# Side-chain replacements in a nanobody against RsfS

The target, ribosomal silencing factor RsfS from a Paracoccaceae bacterium: MQEKSQKTLSTIRDCLEDNKAFDIIEIDLKGKTEEADFMLIATGSSKTQISAISQKVMIKLKKEKVLSKIEGIDNCDWVLIDAGDVILNLFKKEVRNFYDLEKFWGSSF

The starting binder, a 123-residue nanobody: QVQLVESGGGLAKPGGSLRLSCVATGTISSRYRMGWYRQAPGKDRELVAEIQSGGPPDYADSVKGRFTISRDDAKNAVYLQMSDLKSEDTAVYYCNIIFFPRGSSLGRPDAYWGQGTRVTVSS

Structure prediction before any mutation:
């Protein structure tokens, strides 16, 4: 049943948009891995903005009773939020360009 | 922990060739990207070439047609064949690997750098 992961995806995406994260992309992971359904990748303009967005996402997930984990909040060059079926990666632009996660998951072969 | 061992740097004349080698030791996942960056004195480190498992090589514009990256997955190695060398290619060349930690392909991937190997192109 995909309804729960779609709701989680919408919650995180709306939070990113409302707080002016940019270059937001969604990757459909179904058929590529069984560990999650979707990955969201977005860019924040500053470490402060990334920290604020990450905290708001965690609050919203808690209110919706979505079990979640966060990594990278101490430095905020790159925050990962694992919401089970949805994984958010929120980057500073230079760090996003270096790791280029889209290339890892966007390649077909 | 992963270690990267570079070799093959040295002195070349303009128009000459060098071949850089980089071997990753340690446990890495099957989904990874390896590549070469370079840093000339007083400049920022820049991408030269990279290659990802399952994908084509990618090159900086300044080296297209002169450099070729290749990989040997059995050895966890990457090679940079440098031809038609120019003085502008003088730099320290660093090998890099980005890969996902064992046990999770959705965690934050790790990045490791070699110590660097110097390439000098002088007339």
């Amino acid at each position: 049943m995909q309804e729960k992961s779609q709701k989680t995806l919408s919650t995180i995406r709306d939070c990113l948009e409302d707080n002016k994260a940019f270059d937001i992309i969604e990757i459909d992971l179904k058929g590529k891995t069984e560990e999650a359904d979707f990955m969201l990748i977005a860019t924040g303009s500053s470490k402060t903005q990334i920290s604020a967005i990450s905290q708001k996402v965690m609050i919203k997930l808690k209110k919706e009773k979505v079990l979640s984990k966060i990594e990278g909040i101490d430095n905020c060059d790159w925050v990962l939020i694992d919401a089970g079926d949805v994984i958010l990666n929120l980057f500073k632009k230079e760090v996003r360009n270096f790791y280029d996660l889209e290339k890892f998951w966007g390649s077909s072969f | 922990q992963v270690q990267l061992v570079e070799s093959g740097g040295g002195l070349a004349k303009p128009g000459g060739s060098l071949r850089l080698s980089c071997v990753a030791t340690g446990t890495i996942s099957s989904r990874y990207r390896m590549g070469w960056y370079r840093q000339a004195p007083g400049k920022d480190r820049e991408l030269v070439a990279e290659i990802q498992s399952g994908g084509p090589p990618d090159y900086a514009d300044s080296v297209k047609g002169r450099f070729t990256i290749s990989r040997d997955d059995a050895k966890n190695a990457v090679y940079l064949q440098m031809s038609d060398l120019k003085s502008e290619d003088t730099a320290v060349y660093y090998c890099n690997i980005i890969f996902f930690p064992r046990g999770s392909s959705l965690g934050r991937p790790d990045a490791y750098w070699g110590q660097g190997t110097r390439v000098t192109v002088s007339s």

The site on RsfS combined an aromatic patch (Phe98, Tyr99, Phe104, Trp105), hydrophobic strand residues (Trp78, Leu80, Ile87) and the charges of Glu35, Glu71 and Lys103. All structures here were modelled, and binding effects were predicted from them rather than measured.

Numbering is sequential along each chain, not an antibody scheme, and residues below are the binder's unless marked as the target's. The parent sequence means the best design going into a round.

## Round 1: N96G and F100N

The way I see it, N96G with F100N was a large predicted loss for binding. In CDR3, Asn96 had rested against target Phe98, and Phe100 against target Phe104. Neither replacement held a steady contact, and Pro109 and Ala111 lost target Tyr99. Uncovering the aromatic patch probably did the damage.

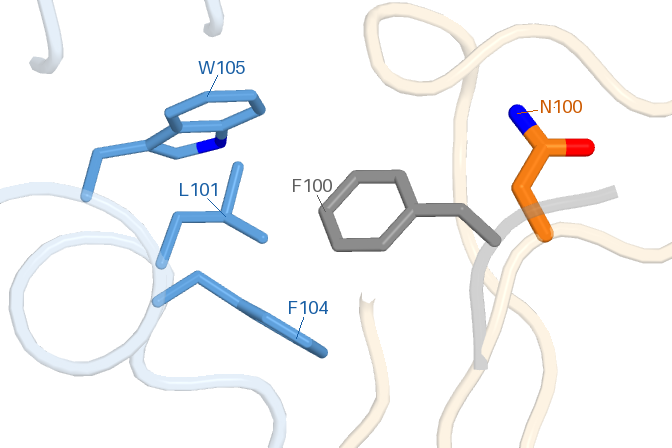
F100N beside target Leu101, Phe104 and Trp105, with the old side chain gray, the new one orange and target residues blue. These views use one predicted model apiece and draw its polar contacts as dashes; the discussion ignores those that don't recur across predictions.

## Round 2: D58N and I98L

For the D58N/I98L variant, predicted binding was far weaker than the parent sequence's. Neutralizing Asp58 in CDR2 removed a salt bridge to target Lys103. In CDR3, Ile98 had touched target Phe98, Tyr99 and Phe104, whereas the differently branched leucine reached only Tyr99. Either charge or shape could explain the drop.

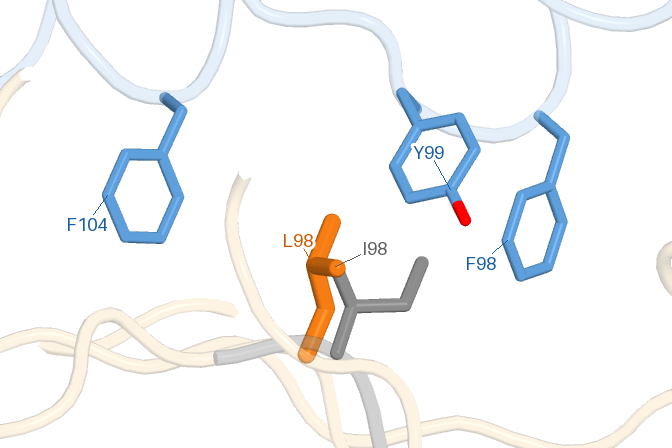
I98L with target Phe98, Tyr99 and Phe104.

## Round 3: P56G and L106V

The P56G/L106V variant was a better predicted binder than the parent sequence, and both replacements were carried forward. Val106 in CDR3 kept leucine's contacts with target Glu35, Ile87 and Trp105 but gave up target Ala36. Position 56 in CDR2 had no steady contact either way, while Arg33 in CDR1 newly leaned on target Lys103. These contacts don't clearly explain the gain.

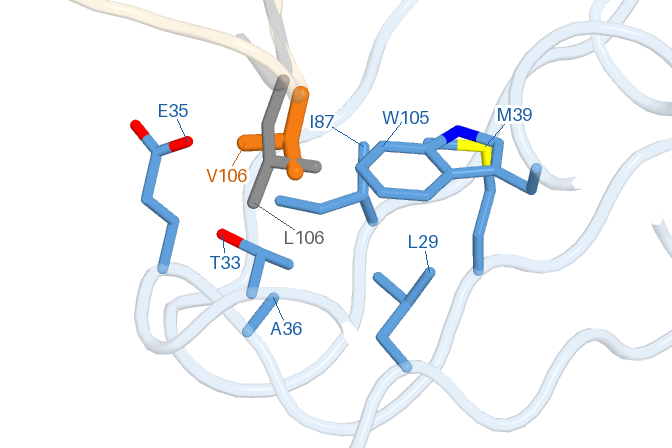
L106V among target Glu35, Ala36, Ile87 and Trp105.

## Round 4: Y32A and V106L

With Y32A and V106L in this binder, predicted binding went down. Leu106 recovered target Ala36, and Arg33 came away from target Lys103. Position 32 in CDR1 only grazed target Phe104 with either side chain. That fits a preference for valine at 106, though neither this round nor the previous one isolated it.

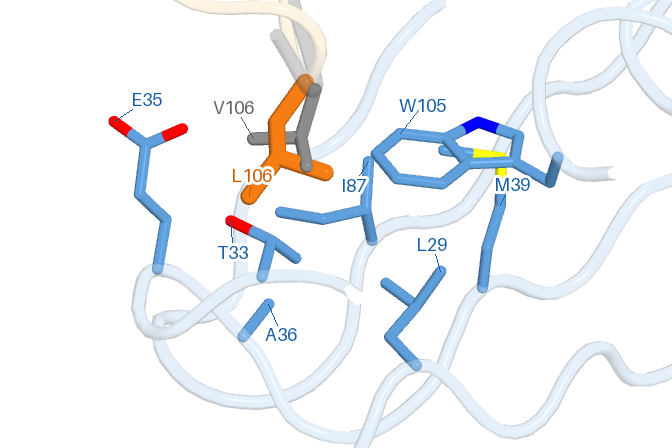
V106L among target Glu35, Ala36, Ile87 and Trp105.

## Round 5: R31G and R108Q

Flagging R31G with R108Q: probably looser than the parent sequence, by prediction. Arg31 in CDR1 had lain against target Phe104 and Trp105 and hydrogen-bonded to the former's backbone, all of which glycine lost. Gln108 in CDR3 kept arginine's packing against target Glu71, Trp78 and Leu80 and added a hydrogen bond to that tryptophan's backbone. I suspect position 31, but the lost charge at 108 may also have mattered.

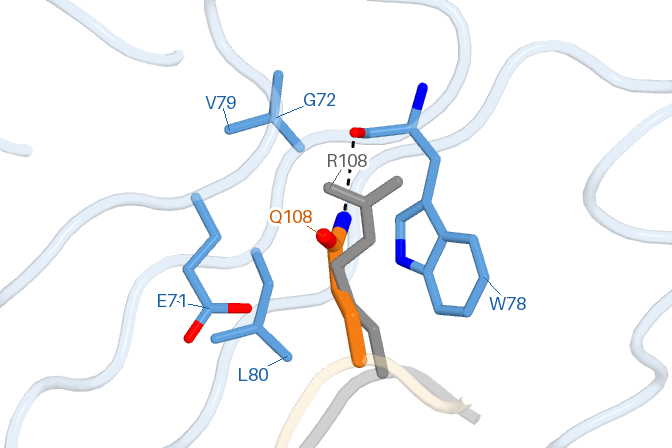
R108Q beside target Glu71, Trp78 and Leu80.

## Round 6: R31K and E50D

As I read it, R31K with E50D was a predicted gain, and both joined the parent sequence. Lys31 gave up the backbone hydrogen bond but covered target Phe104, Trp105 and Phe109. Asp50 in CDR2 preserved glutamate's salt bridge to target Lys103, against which Asp58 now also packed. Ser104 gained a hydrogen bond to target Glu35, and Val106 reached target Met39. The smaller side chains may have let the surfaces settle together.

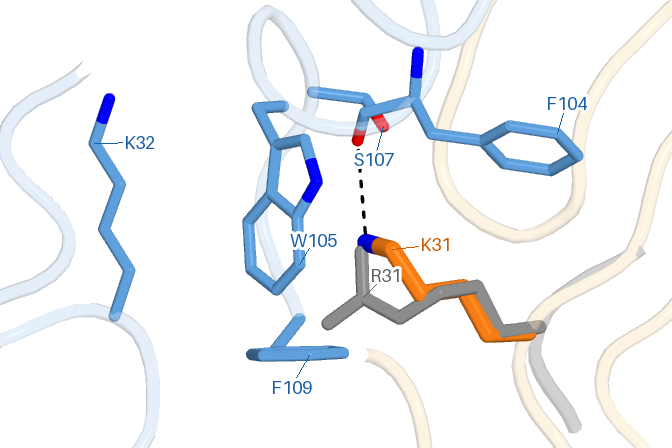
R31K near target Phe104, Trp105 and Phe109.

## Round 7: D50N and G54L

For D50N with G54L, computed binding was on par with the parent sequence, which stayed unchanged. Asn50 traded the salt bridge to target Lys103 for a hydrogen bond. In CDR2, Gly54 had skimmed target Ser108, and leucine found no steady partner. A neutral polar residue at 50 seemed tolerable, perhaps because Asp58 still supplied a negative charge.

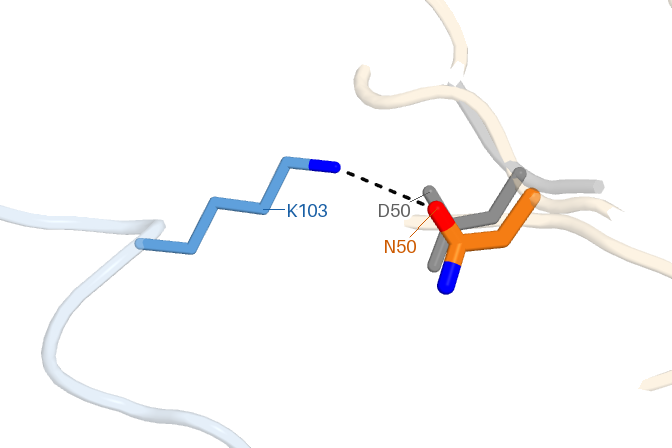
D50N beside target Lys103.

## Round 8: S105G and V106Y

Against RsfS, the S105G/V106Y variant was a worse predicted binder than the parent sequence. Ser105 in CDR3 had hydrogen-bonded to target Glu35 through backbone and side chain, and glycine kept neither bond. Tyr106 gained a hydrogen bond to target Asp82 but left target Met39 and Ile87. New Ser104 contacts with target Thr33 and Glu35 apparently didn't compensate.

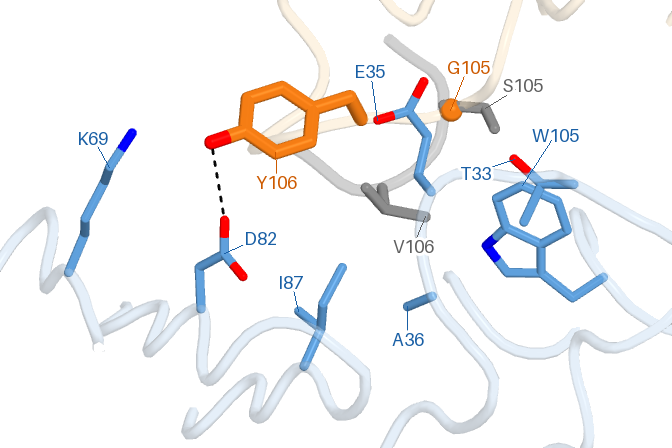
V106Y and S105G with target Glu35, Asp82, Ile87 and Trp105.

## Round 9: D50E and R108P

Once D50E and R108P were made, modelled binding fell. Glu50 still paired with target Lys103, but the longer acid sat near target Asp100, a plausible source of repulsion. Pro108 touched the same residues as arginine, while removing a positive charge beside target Glu71 and constraining the loop backbone.

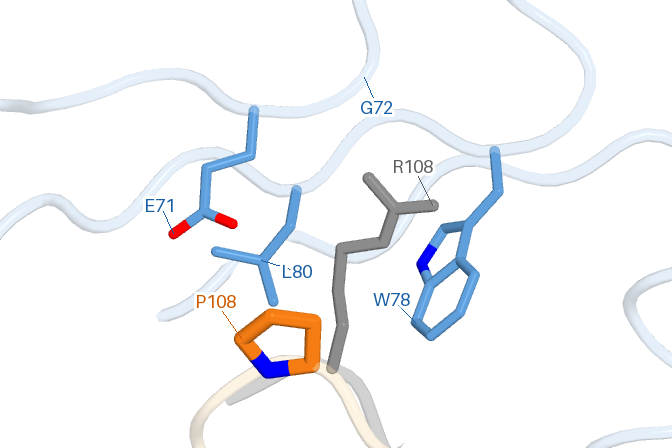
R108P beside target Glu71, Trp78 and Leu80.

## Round 10: K31V and R108I

A note on K31V with R108I: expected to bind far more loosely than the parent sequence. Val31 lost lysine's hold on target Phe104, Trp105 and Phe109. Ile108 kept target Trp78 and Leu80 but lost target Glu71. Short, branched side chains seemed to lack the reach of lysine and arginine, whose long stems also serve as packing surfaces.

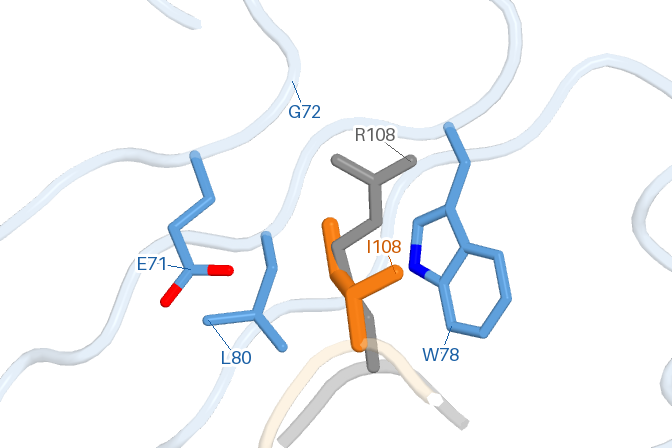
R108I beside target Glu71, Trp78 and Leu80.

## Round 11: Q52W and D58Q

To my eye, Q52W with D58Q was a loss for predicted binding. Gln52 in CDR2 had hydrogen-bonded to target Ser107 and the backbones of target Lys103 and Phe104; tryptophan merely rested against that phenylalanine. Gln58 still touched target Lys103 but could not form the salt bridge. Packing alone was apparently a poor substitute for these polar interactions.

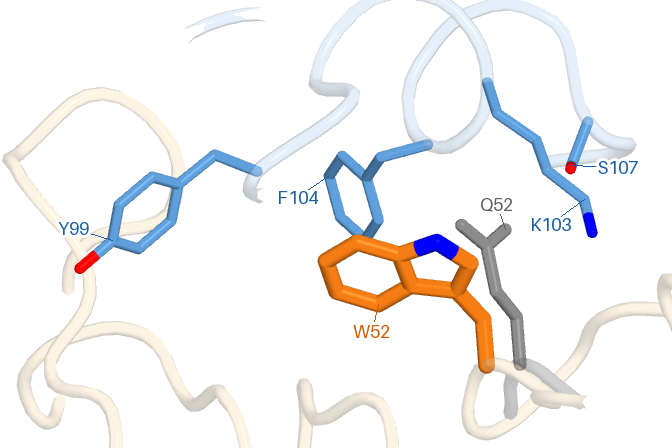
Q52W with target Tyr99, Lys103, Phe104 and Ser107.

## Round 12: I98G and R108K

Next came I98G with R108K, whose predicted binding was far weaker than the parent sequence's. This variant could not be placed reliably on the target, so its contacts are unknown. Removing Ile98 from the aromatic patch looks more drastic than exchanging two positive residues, but that is only chemical inference.

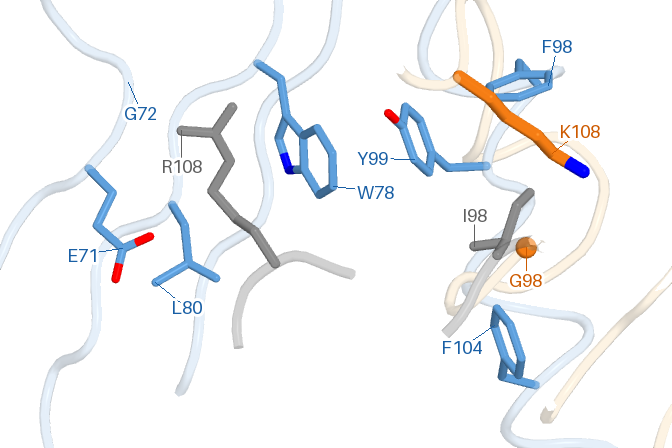
R108K and I98G laid onto the parent's pose, with target Glu71, Trp78, Phe98, Tyr99 and Phe104.

## Round 13: F99A and G107S

The F99A/G107S variant was predicted to bind RsfS better and became the parent sequence. Both positions lie in CDR3. Before and after, 99 had no steady target contact and 107 only brushed target Leu80, so the contacts don't explain the improvement. An effect on loop shape is possible.

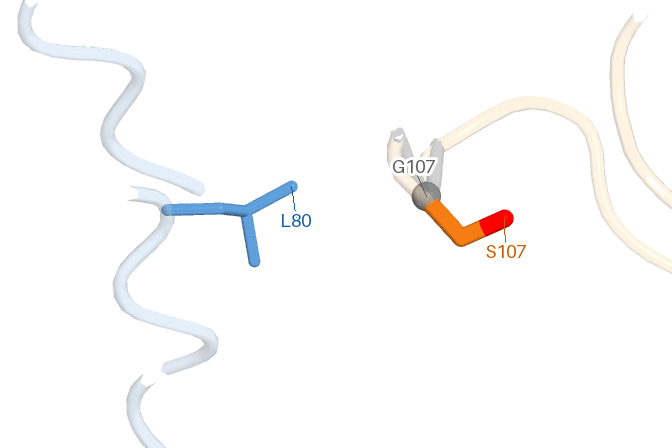
G107S next to target Leu80.

## Round 14: D58H and F100L

With D58H and F100L in place, predicted binding dropped sharply. His58 lost the salt bridge to target Lys103, and in a shifted pose Leu100 met target Trp105 instead of target Phe104. Lys31 also left that phenylalanine, while Ser104 and Ser105 lost hydrogen bonds to target Glu35. Either replacement could have triggered the shift.

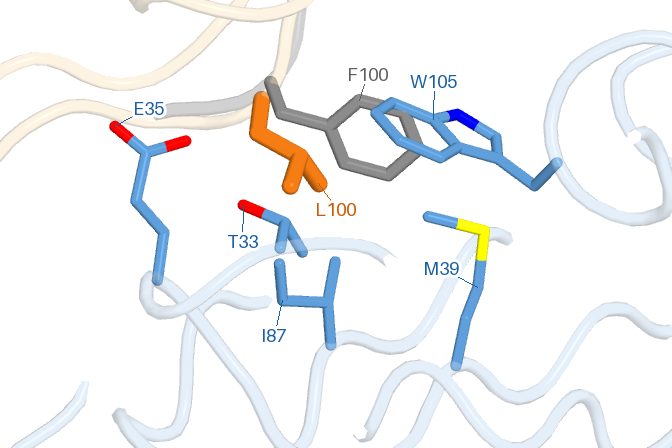
F100L, with the old binder laid onto the new pose, near target Glu35, Met39, Ile87 and Trp105.

## Round 15: Q52M and R108I

Flagging Q52M with R108I: predicted to be much looser than the parent sequence. Met52 kept the packing against target Lys103 and Phe104 but lacked the amide that had bonded to the lysine's backbone. Ile108 again lost target Glu71. Both replacements exchanged polar ends for hydrocarbon-rich surface, which probably suited these spots poorly.

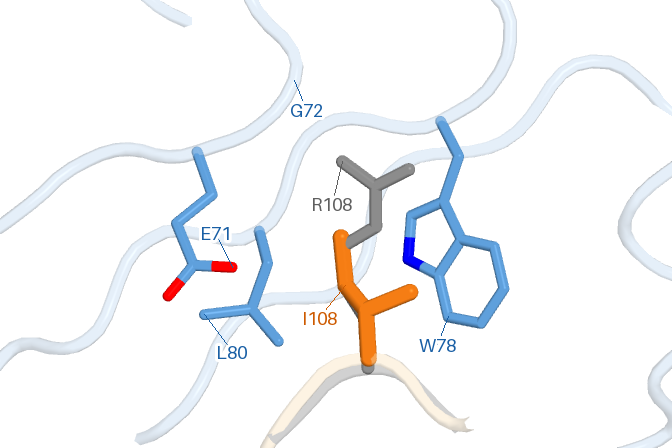
R108I with target Glu71, Gly72, Trp78 and Leu80.

## Round 16: F100W and R108W

The way I read it, F100W with R108W was a large predicted loss. Both tryptophans kept the old partners, with Trp100 adding target Leu101 and Trp108 adding target Gly72, while Pro109 lost target Leu101. The contacts alone don't account for so large a drop; crowding or the missing positive charge might.

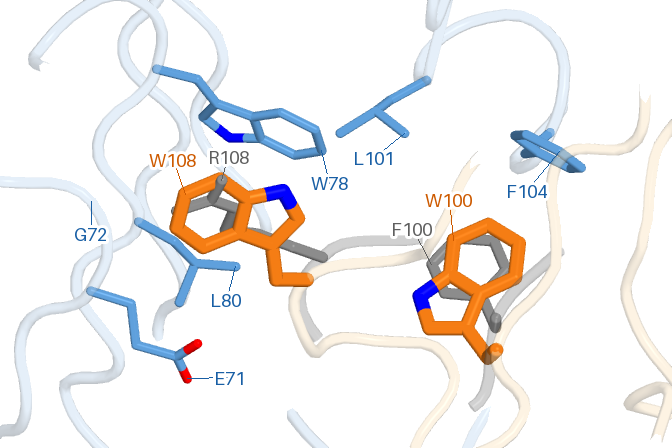
R108W and F100W with target Glu71, Gly72, Trp78, Leu101 and Phe104.

## What this target wants

The best design came from round 13 and carried R31K, E50D, P56G, F99A, L106V and G107S. Its interface was confidently modelled, and its predicted binding was far better than the starting design's.

Its sequence: QVQLVESGGGLAKPGGSLRLSCVATGTISSKYRMGWYRQAPGKDRELVADIQSGGGPDYADSVKGRFTISRDDAKNAVYLQMSDLKSEDTAVYYCNIIAFPRGSSVSRPDAYWGQGTRVTVSS

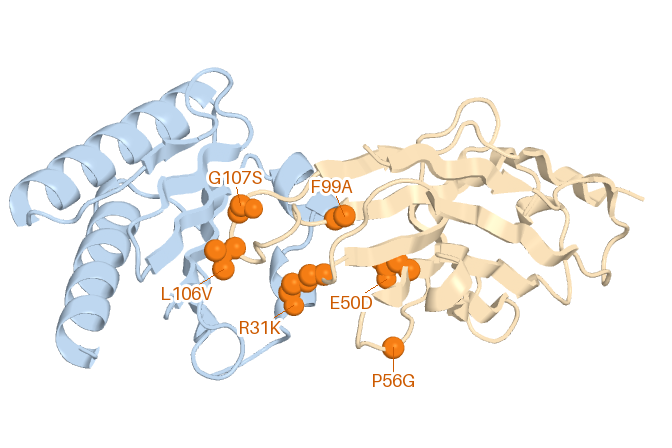
The final complex, with the target pale blue, the binder pale orange and side chains that differ from the start as orange spheres.

Because replacements came in pairs, individual preferences are inferences. The predictions favored covering the target's aromatic patch with Ile98, Phe100 and a long side chain such as Lys31, supported by Tyr37, Asn96, Ala111 and Trp113. Around target Lys103, they favored Asp58, a short acid or amide at 50, and Gln52 to bond to the backbone. Further along CDR3, they favored Ser104 and Ser105 at target Glu35, compact Val106 against target Met39 and Ile87, and Arg108 across target Glu71, Trp78 and Leu80.

The predictions argue against cutting back 31, putting hydrophobic residues at 52, or adding bulk at 106. Every variant that replaced Asp58, Ile98, Phe100 or Arg108 was predicted to bind worse, even when the replacement looked conservative or touched more of the target.